Sequence changes in a nanobody predicted to bind a fish CARD domain

The surface considered here lies on a CARD domain-containing protein from spiny-rayed fishes (Euacanthomorphacea), and it brings three kinds of chemistry close together: small polar serines, a cluster of acidic side chains, and a greasy patch of leucine, proline and phenylalanine. The binder is a nanobody, a single antibody domain that reaches its target through three loops, CDR1, CDR2 and CDR3. Residues are numbered sequentially along each chain as shown.

Target sequence: LSCSPGTLNKHFVDKHRTALIQRVSTVPSLLDELLVRGVIKQEGYNTVMAQATSQAMMRELYKGPLNACGSSGKDIFYEILEELEPFLISDLKKL

Starting binder sequence: DVQLQASGGGSVQAGGSLRLSCVASQNISSFKHMGWYRQVPGSQRERVALIGSDRTDIAGSVEGRFTISRDNAKNSIYLQMNNLKPEDSAVYYCRAVSSFIYWGQGTQVTVSS

Backbone model:
């Protein structure tokens, strides 16, 4: 019955964008894996790595490469997050 | 480079117990988390248990039977496996995560009915 547009169809990583930006701390490993898996390109990797803090890196990642990728790229991003930040992902699944 | 040495596998009858150990070559407090995974040939590795600084997680399939613990002084984590079943037979791998992911070599657990 709920008609909350976008909420029921949002990818997990988009639904929890704010929490992921604030709480992910393994950003270099995350970026390495995203590059290897083809989710982001070298230019995107370099732009994100140039940011001064984990939060700024995550914001840049969402603003650029993740904004451009499809659901399969976001699936890969989720997989990497679950490997690197399993307790954070577990916490967010409870919400 | 980090090395993880898993041990404690073996053969046991159903209902029995085993304790797996994983010793790291450096302080385990430096890892964000560690854990145990298992794999049956032809299948993907399955997460069994995780341990972080202030919490643990046990897979539902083994909840109530397996527990994970840590001994920082020995740079080790452990998996206590009780009431073992034939479906627990697998190669068990230790994993540690920091900036990188590290895997140990596996230790075989075989549970006969």
């Amino acid at each position: 019955l709920s008609c909350s547009p976008g909420t029921l169809n949002k990818h997990f990583v988009d639904k929890h964008r704010t929490a992921l930006i604030q709480r992910v701390s393994t950003v270099p490993s995350l970026l390495d894996e995203l590059l290897v898996r083809g989710v982001i390109k070298q230019e995107g990797y370099n732009t994100v790595m140039a940011q001064a803090t984990s939060q700024a890196m995550m914001r840049e990642l969402y603003k650029g490469p993740l904004n451009a990728c499809g659901s399969s790229g976001k699936d890969i991003f989720y997989e990497i997050l679950e490997e690197l930040e399993p307790f954070l992902i577990s916490d967010l699944k409870k919400l | 480079d980090v090395q993880l040495q898993a041990s404690g596998g073996g053969s046991v009858q159903a209902g029995g117990s085993l304790r797996l150990s994983c010793v790291a070559s450096q302080n385990i407090s430096s890892f964000k988390h560690m854990g145990w995974y298992r794999q049956v040939p032809g299948s993907q590795r399955e997460r069994v248990a995780l341990i972080g600084s202030d919490r643990t997680d046990i897979a539902g399939s083994v909840e109530g039977r397996f527990t994970i613990s840590r001994d920082n002084a020995k740079n080790s984590i452990y998996l206590q496996m009780n009431n073992l079943k034939p479906e627990d037979s697998a190669v068990y791998y230790c994993r540690a995560v920091s900036s990188f992911i590290y895997w140990g070599q596996g230790t075989q657990v075989t549970v006969s009915s």

In the starting model, CDR1 placed the binder's Lys32 against the target's Ser25 and Glu85, and His33 on the target's Pro86 and Phe87. From CDR2, Leu50 covered the same Pro86 and Phe87, while Arg55 lay on Phe87 and formed a salt bridge with the target's Asp91. From CDR3, Arg95 paired with the target's Glu83, the backbone of Ser99 hydrogen-bonded to the target's Ser29, and Ile101 rested on the target's Leu84. The structures and effects described below all come from computer models, and no experiment has yet tested them. Each mutant was built from the best design so far, and its swaps were carried forward only if it was predicted to bind better.

1. The first mutant carried Ser99→Gln, in CDR3. With this swap made, binding to the target was predicted to be better, and Gln99 was kept. Ser99 had offered the target's Ser29 a hydrogen bond from its backbone, and Gln99 still did so. The longer side chain also lay against the target's Pro28, and this added contact may account for the gain.

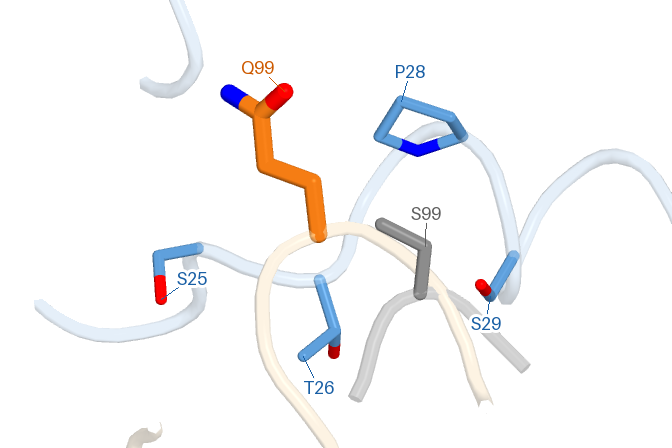
Close-up of Ser99→Gln with the target's Ser25, Thr26, Pro28 and Ser29; the old side chain is gray, the new one orange and the target's residues blue. Each close-up shows one of several predicted models, with close polar atoms joined by dashes; some don't hold up in repeat predictions, and the text doesn't count them.

2. The second mutant carried His33→Asn, in CDR1. Set against the best design so far, it was indistinguishable in predicted binding, and His33 stayed. The histidine side chain had hydrogen-bonded to the backbone of the target's Leu84 and covered Pro86 and Phe87; the smaller asparagine touched only Phe87. Elsewhere, the binder's Tyr37 gained a hydrogen bond to the target's Glu83 and Asp57 moved onto Phe87, which perhaps offset the loss.

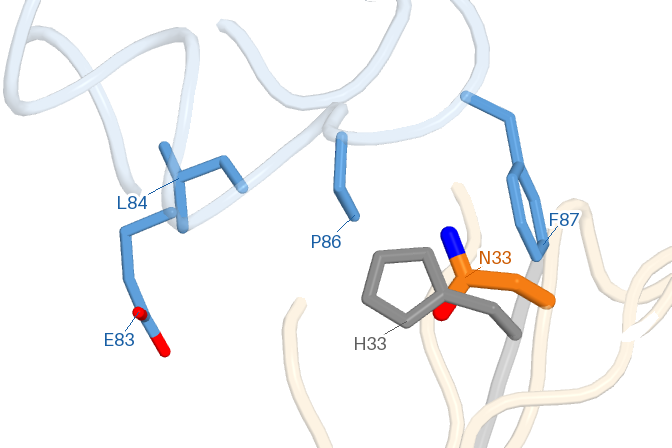
Close-up of His33→Asn with the target's Glu83, Leu84, Pro86 and Phe87.

3. The next mutant carried His33→Arg, at the same CDR1 position. Introduced into this binder, the swap was predicted to impair binding to the target, so His33 was retained. Arg33 reproduced the histidine's contacts with the target's Leu84, Pro86 and Phe87. Its neighbors fared less well: Lys32 no longer packed against the target's Glu85, and the backbone of Gln99 lost its hydrogen bond to Ser29. The larger side chain may have disturbed the loops around it.

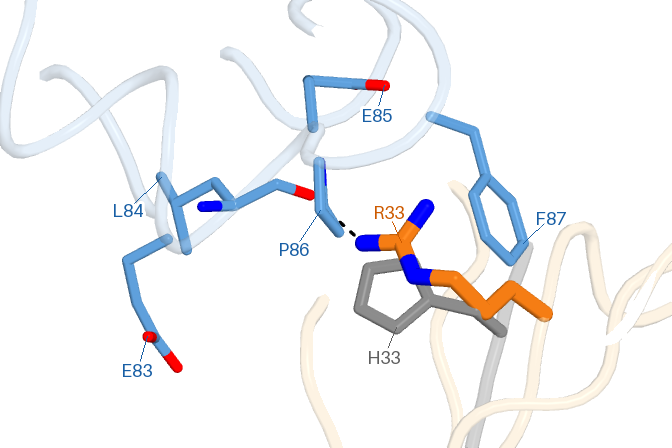
Close-up of His33→Arg with the target's Glu83, Leu84, Glu85, Pro86 and Phe87.

4. This mutant carried Ile101→Gln, near the end of CDR3. Placed in the best design so far, the swap was predicted to shift binding favorably, and Gln101 was kept. Ile101 had made a greasy contact with the target's Leu84. Gln101 gave that up, but its backbone hydrogen-bonded to the target's Ser29, and the binder's Tyr37 gained a hydrogen bond to Glu83. A polar residue may simply sit more comfortably beside the serines and acids here.

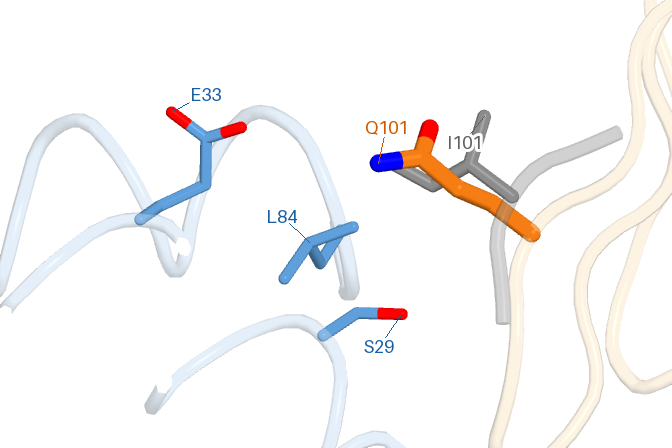
Close-up of Ile101→Gln with the target's Ser29, Glu33 and Leu84.

5. Here the swap was Leu50→Gly, in CDR2. With it made, binding to the target was predicted to be far poorer, and Leu50 was restored. The leucine had covered the target's Pro86 and Phe87, whereas glycine, with no side chain to offer, only grazed Phe87. Arg47, Asp57 and Val97 of the binder picked up new contacts, but these evidently did not compensate. The likeliest reason is the loss of greasy contact at the center of this patch.

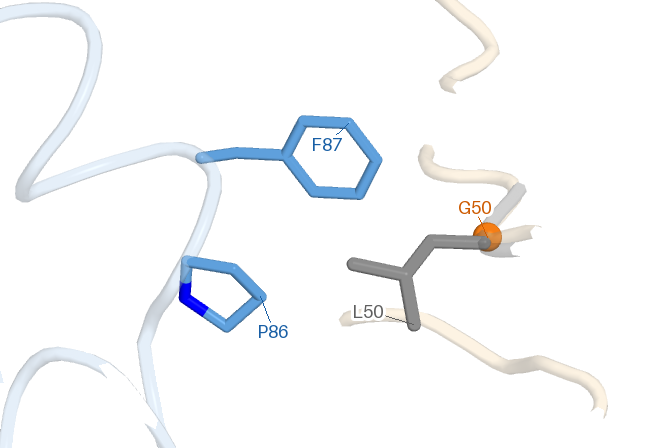
Close-up of Leu50→Gly with the target's Pro86 and Phe87.

6. This mutant carried Ser98→Gly, in CDR3. Set against the best design so far, it was superior in predicted binding, and Gly98 was kept. Neither residue did much directly: Ser98 had brushed the target's Ser25 and Thr26, and Gly98 brushed Thr26 and Ser29. The changes lay nearby, where Gln99 gained a backbone-to-backbone hydrogen bond with Ser29, Gln101 reached the target's Glu33, and Asp57 settled on Phe87, although Tyr37 lost its bond to Glu83. Glycine's flexibility may have let the loop settle closer.

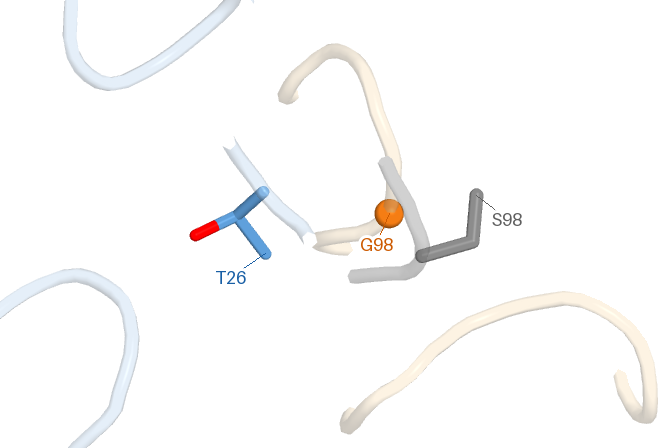
Close-up of Ser98→Gly with the target's Thr26.

7. The swap was Gln99→Ser, which returned this CDR3 position to its starting residue in a changed loop. Introduced into this binder, it was predicted to have no effect on binding, and Gln99 stayed. Serine kept the contact with the target's Pro28 and both hydrogen bonds to Ser29. Since those bonds come from the backbone, the side chain may matter less here than it did in the original loop.

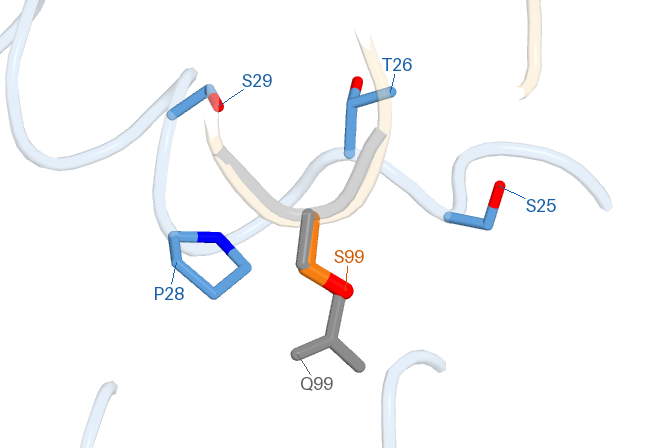
Close-up of Gln99→Ser with the target's Ser25, Thr26, Pro28 and Ser29.

8. This mutant carried Gly52→Val, in CDR2. Placed in the best design so far, the swap was predicted to shift binding strongly in the unfavorable direction, and Gly52 stayed. The glycine had only skimmed the target's Phe87. With valine, the model could not settle on a reliable binding arrangement, so no new contacts can be described. The added bulk in a tight spot is a plausible cause.

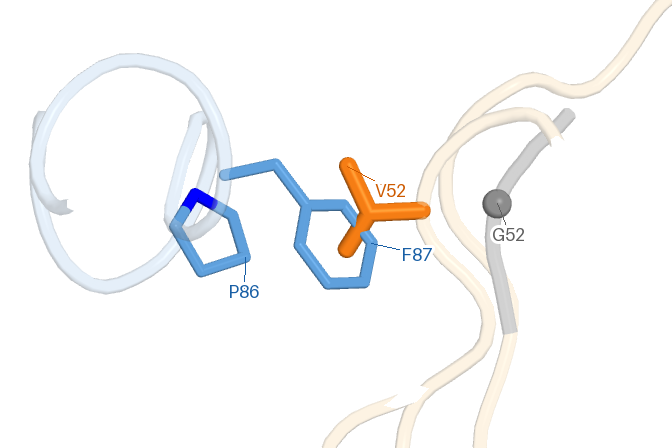
Close-up of Gly52→Val, the variant laid onto the earlier design's pose, with the target's Pro86 and Phe87.

9. The swap was Gln99→Glu, in CDR3. With it made, binding to the target was predicted to be comparable, and Gln99 stayed. Glutamate has nearly the same shape as glutamine but carries a negative charge. It kept the contact with the target's Pro28 and the backbone bonds to Ser29, so the charge appeared to make little difference at this point.

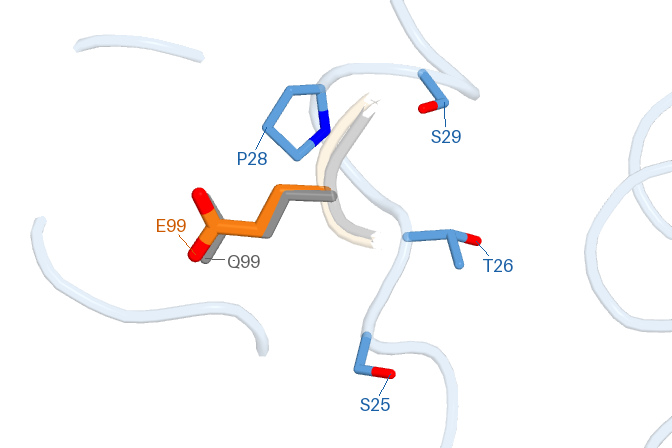
Close-up of Gln99→Glu with the target's Ser25, Thr26, Pro28 and Ser29.

10. This mutant carried Gly52→Ser, in CDR2. Set against the best design so far, it was indistinguishable in predicted binding, and Gly52 stayed. Serine made a fuller contact with the target's Phe87 than glycine had, and the binder's Val97 reached Thr26. Against that, the binder's own Arg55 came close to the target's Lys94, and like charges repel, which may have cancelled the benefit.

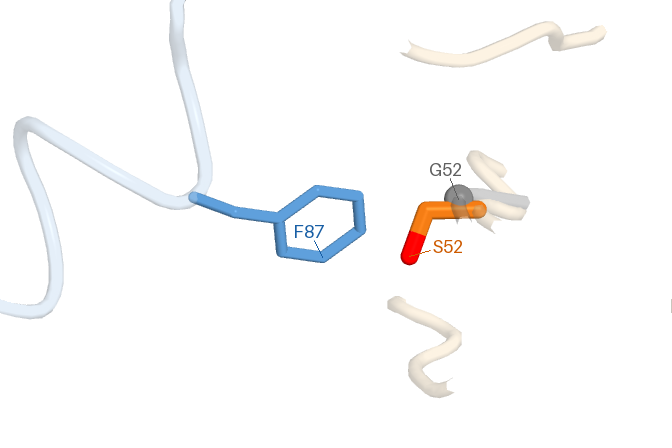
Close-up of Gly52→Ser with the target's Phe87.

11. The swap was Gly98→Ala, in CDR3. Introduced into this binder, it was predicted to impair binding, and Gly98 stayed. Alanine adds a single methyl group and, like glycine, made only slight contact, now with the target's Ser25 and Thr26. Two neighboring contacts disappeared, however: Asp57 on Phe87 and the hydrogen bond from Gln101 to Glu33. Even a small side chain may restrict the loop here.

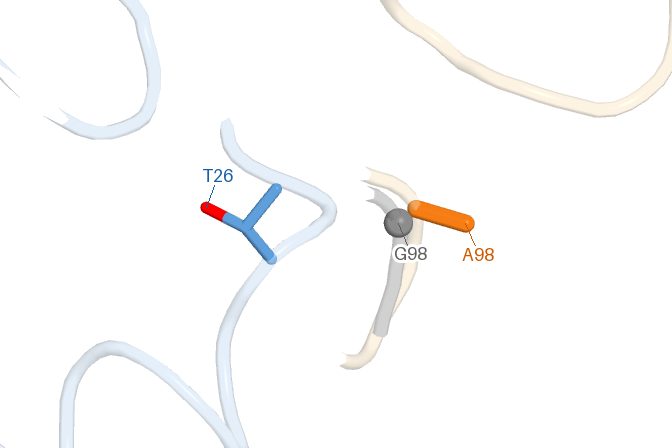
Close-up of Gly98→Ala with the target's Thr26.

12. This mutant carried Leu50→Phe, in CDR2. Placed in the best design so far, the swap was predicted to shift binding strongly in the unfavorable direction, and Leu50 stayed. Phenylalanine still covered the target's Pro86 and Phe87, so the direct contacts do not explain the result. Farther off, Gln99 lost its contact with Pro28, and Arg55 came near the target's like-charged Lys94. The ring may be too large for the space that leucine fills.

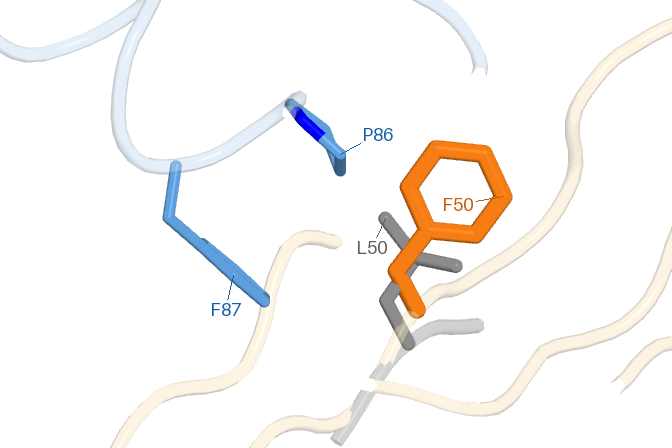
Close-up of Leu50→Phe with the target's Pro86 and Phe87.

13. The swap was Phe100→Tyr, in CDR3. With it made, binding to the target was predicted to be comparable, and Phe100 stayed. Both residues packed against the target's Pro28 and hydrogen-bonded to Ser29 through the backbone. Tyrosine's extra hydroxyl found no new partner, which fits the lack of change.

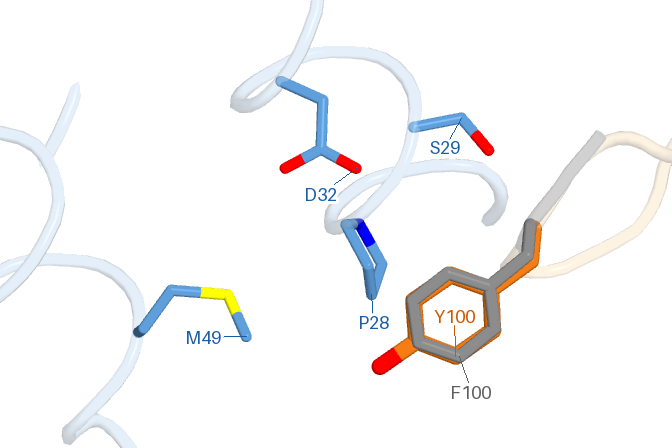
Close-up of Phe100→Tyr with the target's Pro28, Ser29, Asp32 and Met49.

14. This mutant carried two swaps, Lys32→Trp in CDR1 and Gln99→Leu in CDR3. Set against the best design so far, it was far inferior in predicted binding, and neither was kept. Lys32 had hydrogen-bonded to Ser25 and the backbone of Arg23 on the target, and formed a salt bridge with Glu85. Trp32 merely packed on Ser25 and Thr26. Leu99 kept Pro28 but lost one backbone bond to Ser29, and the salt bridge from Arg95 to Glu83 vanished. Losing polar partners probably hurt, though the two swaps cannot be judged separately.

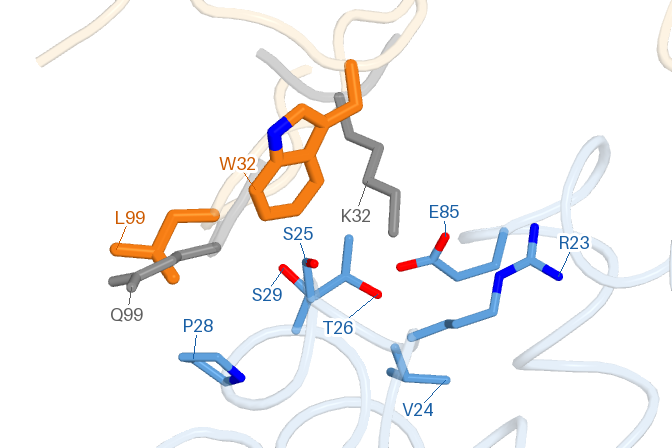
Close-up of Lys32→Trp and Gln99→Leu with the target's Arg23, Val24, Ser25, Thr26, Pro28, Ser29 and Glu85.

15. This mutant paired Lys32→Asn, in CDR1, with Phe100→Gln, in CDR3. Introduced together into this binder, the swaps were predicted to improve binding, and both were kept. Asn32 gave up the lysine's salt bridge but hydrogen-bonded to the target's Ser25 and Glu85. Gln100 left Pro28 yet kept its backbone bond to Ser29, while Gln99 gained a bond to the backbone of Ser25. More polar contact with the serines may have helped, but the gain cannot be assigned to either swap.

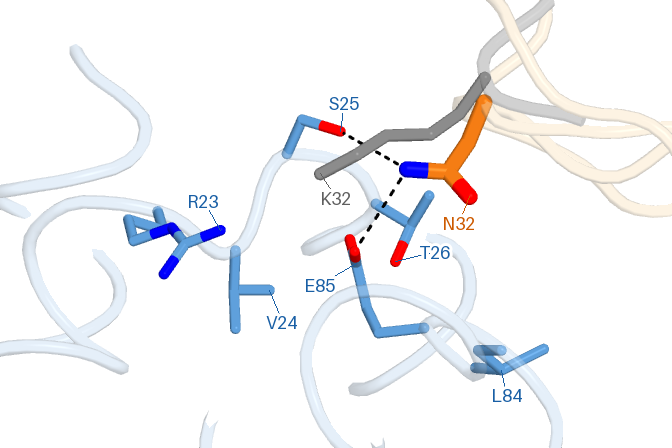
Close-up of Lys32→Asn with the target's Arg23, Val24, Ser25, Thr26, Leu84 and Glu85.

16. This mutant carried Arg55→Lys and Asp57→Glu, both in CDR2. Placed together in the best design so far, they were predicted to leave binding where it was, and neither was kept. Lys55 preserved the contact with the target's Phe87 and the salt bridge with Asp91, while Glu57 touched Phe87 more lightly than Asp57 had. Each swap conserved its charge, which may be why so little changed.

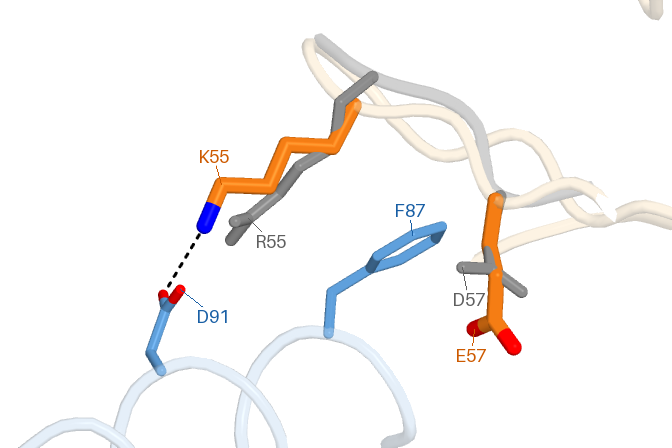
Close-up of Arg55→Lys and Asp57→Glu with the target's Phe87 and Asp91.

The best design overall was therefore the mutant with Asn32 and Gln100, which also carried Gly98, Gln99 and Gln101. It was predicted to bind far better than the starting binder.

Final binder sequence: DVQLQASGGGSVQAGGSLRLSCVASQNISSFNHMGWYRQVPGSQRERVALIGSDRTDIAGSVEGRFTISRDNAKNSIYLQMNNLKPEDSAVYYCRAVGQQQYWGQGTQVTVSS

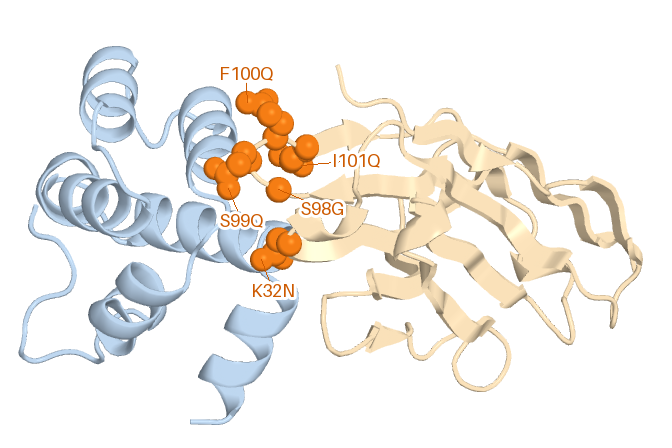
The whole final complex, with the target pale blue, the binder pale orange and the side chains that differ from the start shown as orange spheres.

Taken together, the predictions favor a binder that matches each part of this surface in kind. Over the target's Pro86 and Phe87, position 50 wants leucine: glycine was too little, and phenylalanine, probably, too much. Position 52 beside it should stay small, since serine was tolerated and valine was not. At position 33, histidine or asparagine served equally, and arginine did not.

Facing the target's serines, CDR3 does best with glycine at 98, where both serine and alanine were poorer, and with glutamine rather than isoleucine at 101. Position 99 is more forgiving: glutamine helped at first, but serine and glutamate later matched it. Asparagine at 32 and glutamine at 100 are favored as a pair, with their separate shares unknown. Tryptophan at 32 with leucine at 99 is a combination to avoid.

Toward the target's acidic residues, a positive charge at 55 suits Asp91, and lysine appeared able to replace arginine there, though it was tried only alongside a change at 57. Arg95, facing Glu83, was never varied, so its importance is inferred from its salt bridge alone.